**Client:** The target is a LytTR family transcriptional regulator from Filimonas effusa: MSCFIFNRNKLIRIPMKDIVLIKAAGPFTNIYTVNGEKYPTNLTLKEFEEILGDKEFCRVHRSSIIALPRIQSIEARVVDLGDRQVAVSRTYYPLLLSKIDKFFKVKTKKKKK

The starting minibinder is: NRKLWRKYRLLIIKMMMLIERLSPEDQKKYRKKVFELMRKVNDETIGKIVEAAEALHAEVKEKVREYEAQ

**Consultant:** All structures and binding effects here come from computation, not measurement.

**Client:** Is binding lost with the binder mutations Tyr8→Phe and Leu10→Asn?

**Consultant:** Yes, predicted binding declines sharply against the reference, meaning our best design so far, currently the starting one. Leu10 rests against target Ile51 and Tyr8 grazes target Phe6; neither replacement holds a steady contact. Polar asparagine probably suits Ile51 poorly, though its effect isn't isolated.

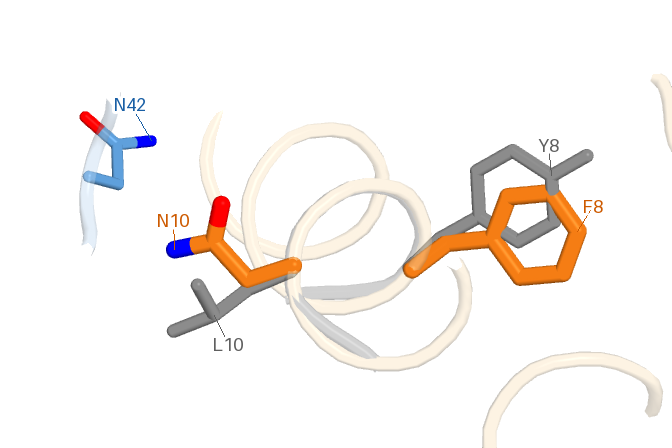
Leu10→Asn and Tyr8→Phe with target Asn42, the old binder overlaid on the new pose; old side chains are gray, new ones orange, target residues blue. Only one of the repeated predictions is pictured each time, with dashes for its possible hydrogen bonds; the discussion ignores those that don't recur across predictions.

**Client:** Do Arg9→Met, Ile12→Leu, Met17→Gln and Glu20→Gln together improve or worsen binding?

**Consultant:** They greatly worsen predicted binding. Gln17 gains backbone hydrogen bonds but gives up packing against target Phe4. Gln20 loses the salt bridge to target Arg13, and Leu12 misses target Leu11.

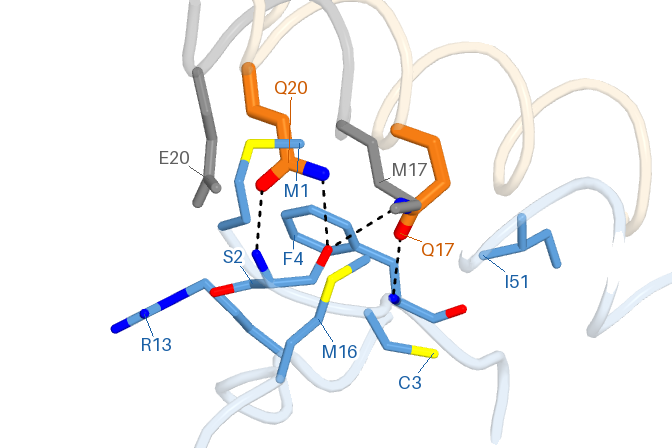
Met17→Gln and Glu20→Gln with target Ser2, Phe4, Arg13 and Ile51.

**Client:** Does the mutant with Arg6→Gln, Arg9→Lys, Met16→Tyr and Glu20→Gln bind less or more avidly than the reference?

**Consultant:** Less avidly, by prediction. The neutral glutamines forfeit salt bridges to target Glu47 and Arg13. Tyr16 keeps methionine's partners, target Phe4 and Leu11, and Lys9 adds a hydrogen bond to target Arg8's backbone, apparently without compensating.

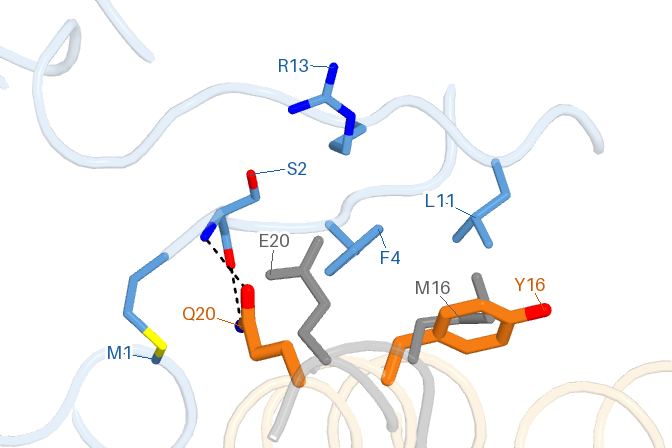
Glu20→Gln and Met16→Tyr with target Phe4, Leu11 and Arg13.

**Client:** Is the version with Arg9→Ile and Leu10→Ala a better binder?

**Consultant:** No, it's predicted to be much poorer. Position 9 still meets target Phe6, but Ala10 seems too short to reach target Ile51, and binder Met17 loses contact with target Phe4.

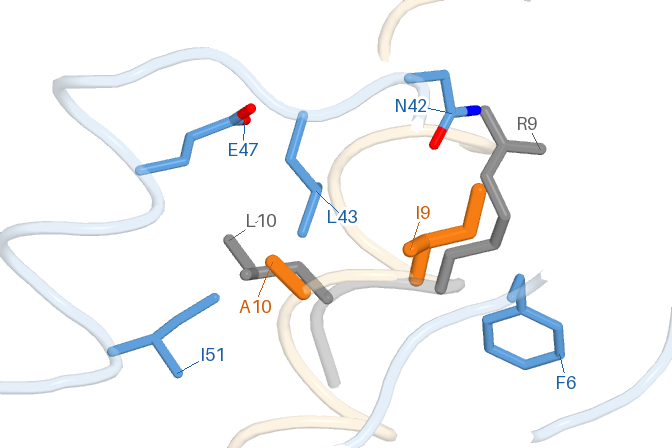
Arg9→Ile and Leu10→Ala with target Phe6 and Ile51.

**Client:** After Arg6→Met, Ile13→Ala, Lys14→Leu and Glu20→Ala, does the binder attach better?

**Consultant:** No, it's expected to attach far less well. No reliable pose emerges, so new contacts are unknown. Plausibly it suffers from removing both salt-bridging residues and shrinking Ile13, which nestles among target Phe4, Ile5, Phe6 and Ile51.

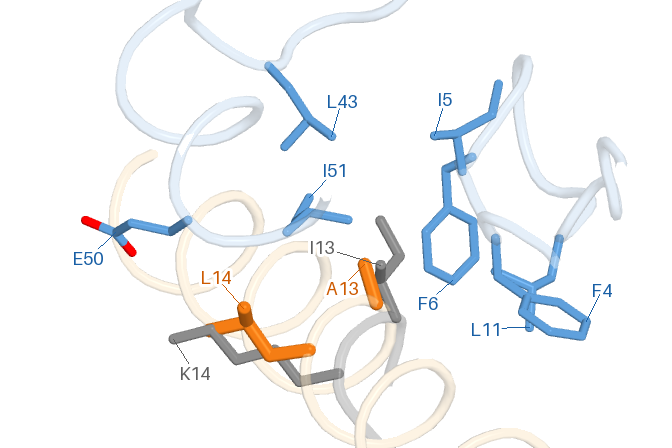
Ile13→Ala and Lys14→Leu with target Phe4, Phe6, Glu50 and Ile51.

**Client:** Is binding lost with Leu10→Ile and Met17→Leu?

**Consultant:** Yes, computed binding declines. Ile10 leaves target Ile51 and only brushes target Leu43 and Glu47. Leu17 keeps Ile51 but loses target Ser2, Cys3 and Phe4. Both replacements are hydrophobic, suggesting that shape and reach matter too.

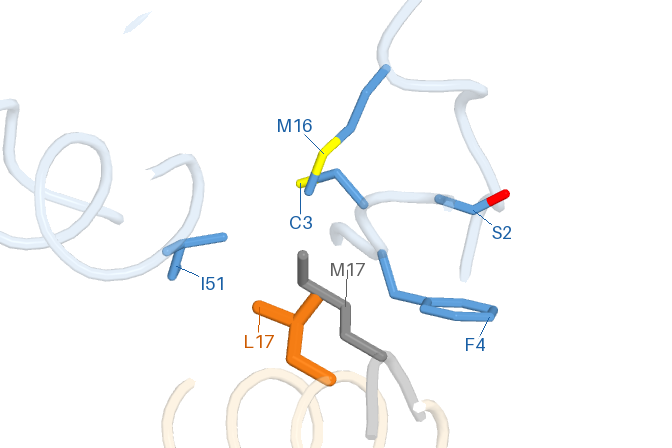
Met17→Leu with target Ser2, Cys3, Phe4 and Ile51.

**Client:** Can you tell me whether Ile13→Thr with Glu20→Asp improves or worsens binding?

**Consultant:** It worsens modelled binding. Thr13 hydrogen-bonds to target Phe4's backbone but loses target Ile5 and Phe6. The shorter Asp20 retains the bridge to target Arg13 but misses target Ser2's backbone.

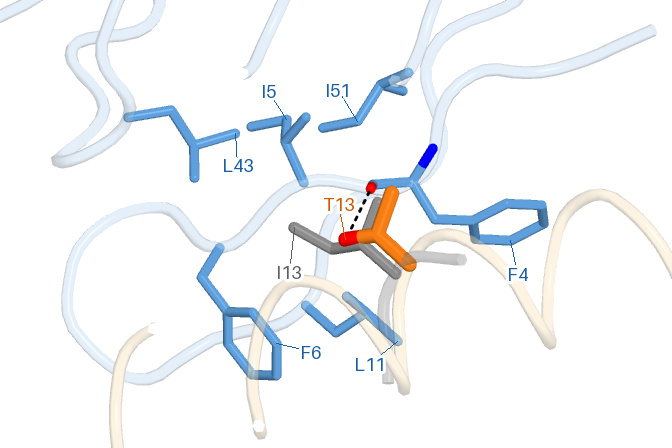
Ile13→Thr with target Phe4, Ile5, Phe6 and Ile51.

**Client:** Does the mutant with Arg6→Lys and Arg9→Gln bind less or more avidly?

**Consultant:** More avidly, as predicted, so it becomes the reference. Lys6 keeps the salt bridge to target Glu47 and now also lies against that residue, while dropping a hydrogen bond to target Asn42's backbone. Gln9 retains target Phe6, and binder Glu20 gains a hydrogen bond to target Ser2. A snugger fit may explain it, but neither mutation can be credited alone.

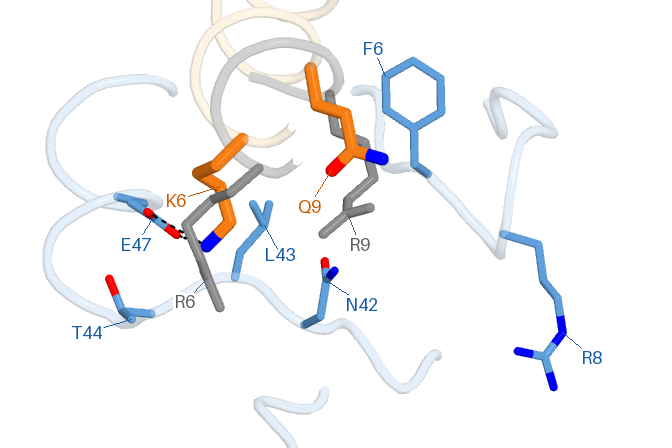
Arg6→Lys and Arg9→Gln with target Phe6, Asn42 and Glu47.

**Client:** Do Gln9→Asp, Ile13→Val, Met17→Gln and Glu20→Gln make a better binder than this new reference?

**Consultant:** No, a far poorer one in the predictions, with no trustworthy placement. Ile13, Met17 and Glu20 all touch target Phe4 in the reference, so disturbing that cluster may be responsible.

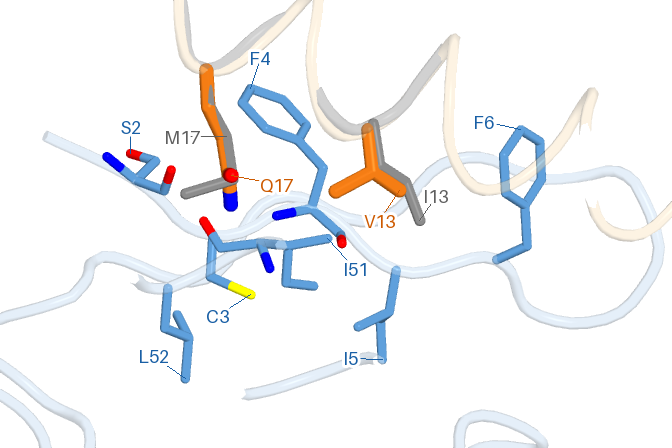
Ile13→Val and Met17→Gln, overlaid on the earlier design's pose, with target Phe4, Phe6 and Ile51.

**Client:** Does it attach better after Ile13→Glu, Lys14→Arg, Glu20→Asp and Arg21→Ile?

**Consultant:** No, predicted attachment is far weaker, and the pose is uncertain. Glu13 would put a charge among hydrophobic target Phe4, Phe6 and Ile51, probably at considerable cost. Arg21, which leans on target Met1, is also gone.

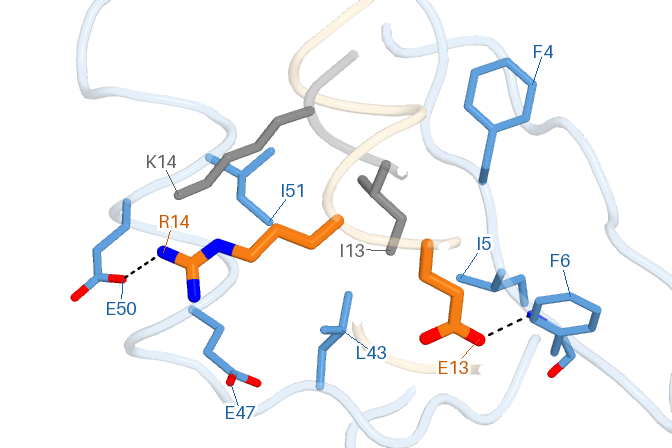
Ile13→Glu and Lys14→Arg with target Phe4, Phe6, Glu50 and Ile51.

**Client:** Is binding lost with Lys6→Asn and Ile12→Leu?

**Consultant:** Yes, computed binding falls steeply. Short, neutral Asn6 loses the salt bridge and packing with target Glu47. Leu12 keeps target Phe6 but again misses target Leu11, suggesting isoleucine's branching fits better.

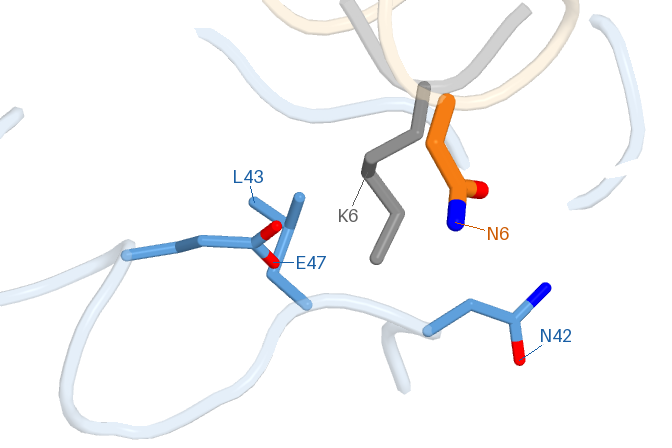
Lys6→Asn with target Asn42, Leu43 and Glu47.

**Client:** Do Gln9→Phe, Leu10→Arg, Ile12→Leu and Glu20→Thr improve or worsen binding?

**Consultant:** They're predicted to worsen it severely, leaving no dependable contacts to read. One possible cause is that threonine lacks the charge and length with which Glu20 engages target Arg13 and Ser2.

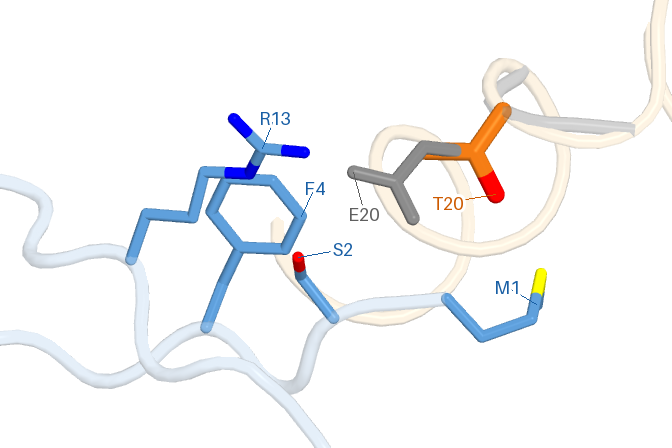
Glu20→Thr, overlaid on the earlier design's pose, with target Ser2, Phe4 and Arg13.

**Client:** With Ile12→Leu, Ile13→Asn, Glu20→Leu and Arg21→Gln, does it bind less or more avidly?

**Consultant:** Far less avidly, by prediction, and its placement is unresolved. The chemistry looks mismatched: polar asparagine replaces Ile13 at the target's hydrophobic patch, while nonpolar leucine replaces the partner of target Arg13.

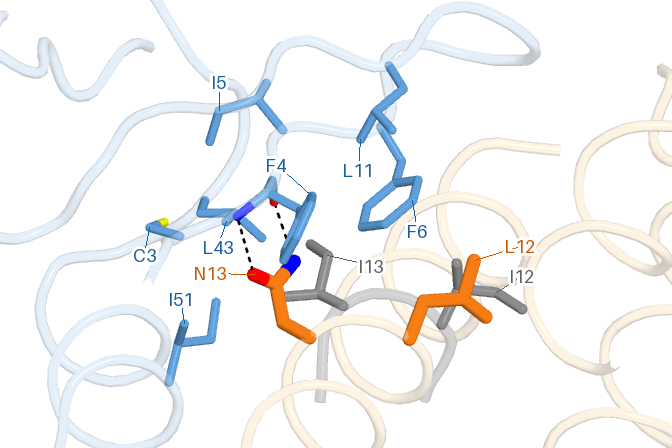
Ile13→Asn and Ile12→Leu with target Phe4, Phe6, Leu11 and Ile51.

**Client:** Is the mutant with Leu10→Met, Lys33→Gln, Asn42→Ser and Glu54→Asp a better binder?

**Consultant:** Yes, it's the better predicted binder and becomes the reference. Where Leu10 touches only target Glu47 in the previous reference, the longer Met10 spans target Glu47 and Ile51. Binder Lys14 also settles against target Glu50. Binder positions 33, 42 and 54 make no lasting target contact before or after, so Met10 is the likeliest contributor, though it isn't tested alone.

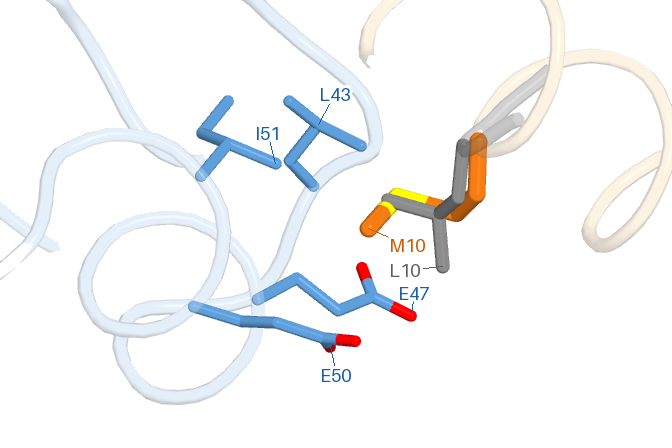
Leu10→Met with target Glu47, Glu50 and Ile51.

**Client:** Could you say whether it attaches better after Lys6→Arg and Gln9→Lys?

**Consultant:** No, it's expected to attach less well. Arg6 preserves the salt bridge to target Glu47 but not lysine's packing there. Lys9 keeps target Phe6 while trading a hydrogen bond with target Asn42 for one to target Arg8's backbone. Either change could matter.

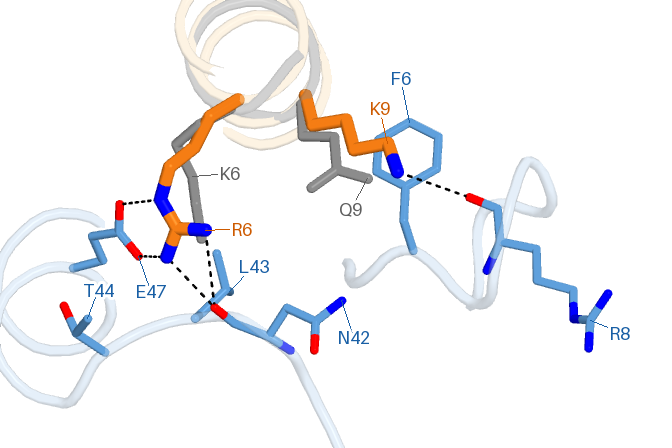
Lys6→Arg and Gln9→Lys with target Phe6, Arg8, Asn42 and Glu47.

**Client:** Is binding lost with Ile13→Leu, Lys14→Arg, Met16→Val and Met38→Leu?

**Consultant:** Yes, modelled binding drops heavily, with no convincing pose. In the reference, Ile13, Met16 and Met38 together cover target Phe4, Phe6 and Leu11, and Lys14 forms a salt bridge with target Glu50. Each mutation preserves chemical class, so altered shape is the likely problem.

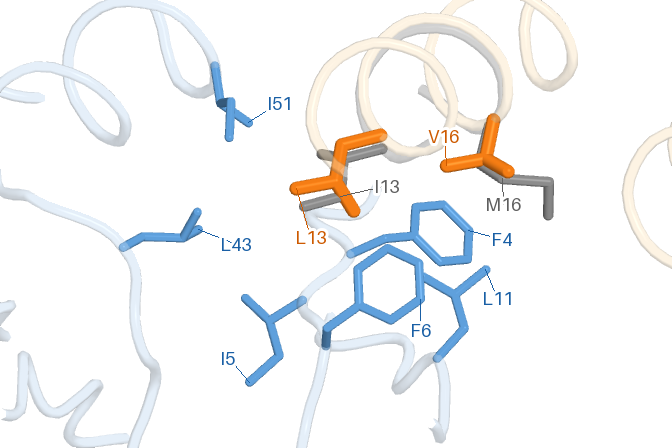
Ile13→Leu and Met16→Val with target Phe4, Phe6, Leu11 and Ile51.

**Client:** Do Tyr8→Lys, Met10→His, Ile12→Met and Glu20→Ser improve or worsen binding?

**Consultant:** They greatly worsen predicted binding. The mutant can't be placed reliably, but Ser20 cannot form the salt bridge to target Arg13, and the more polar His10 may suit target Ile51 less well than methionine.

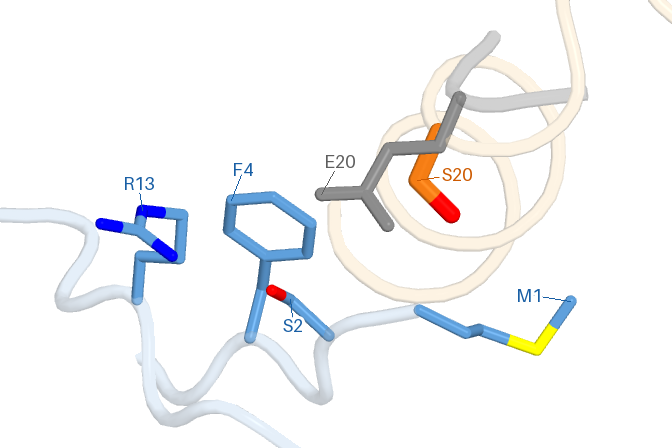
Glu20→Ser with target Ser2, Phe4 and Arg13.

**Client:** Which design is best overall?

**Consultant:** The one carrying Arg6→Lys, Arg9→Gln, Leu10→Met, Lys33→Gln, Asn42→Ser and Glu54→Asp. It has a confidently modelled interface and is predicted to bind far better than the start: NRKLWKKYQMLIIKMMMLIERLSPEDQKKYRKQVFELMRKVSDETIGKIVEAADALHAEVKEKVREYEAQ

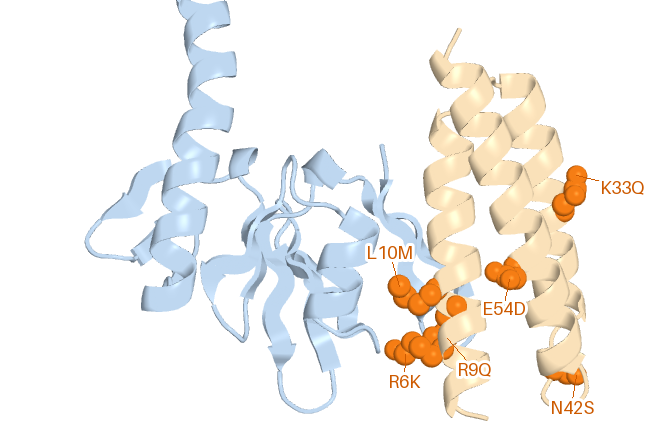
The final complex, target pale blue and binder pale orange, with side chains that differ from the start as orange spheres.

**Client:** What does this target want from a binder?

**Consultant:** The predictions favor a hydrophobic face on the binder's first helix. Ile13 sits centrally, against target Phe4, Phe6, Leu43 and Ile51. Long, flexible Met10 and Met17 also reach Ile51, while Ile12, Met16 and the second helix's Met38 cover target Leu11 and the nearby phenylalanines.

Around that face, they favor matched polar partners: Lys6 for target Glu47, Lys14 for target Glu50, Glu20 for target Arg13 and Ser2, and Gln9 lying on target Phe6 while hydrogen-bonding to target Asn42.

They argue against small or polar residues at binder positions 10 and 13, leucine at 12, and losing the charge at 6 or 20. Even conservative swaps in the hydrophobic face deserve caution. Since every mutant combines mutations, each single-position preference remains an inference.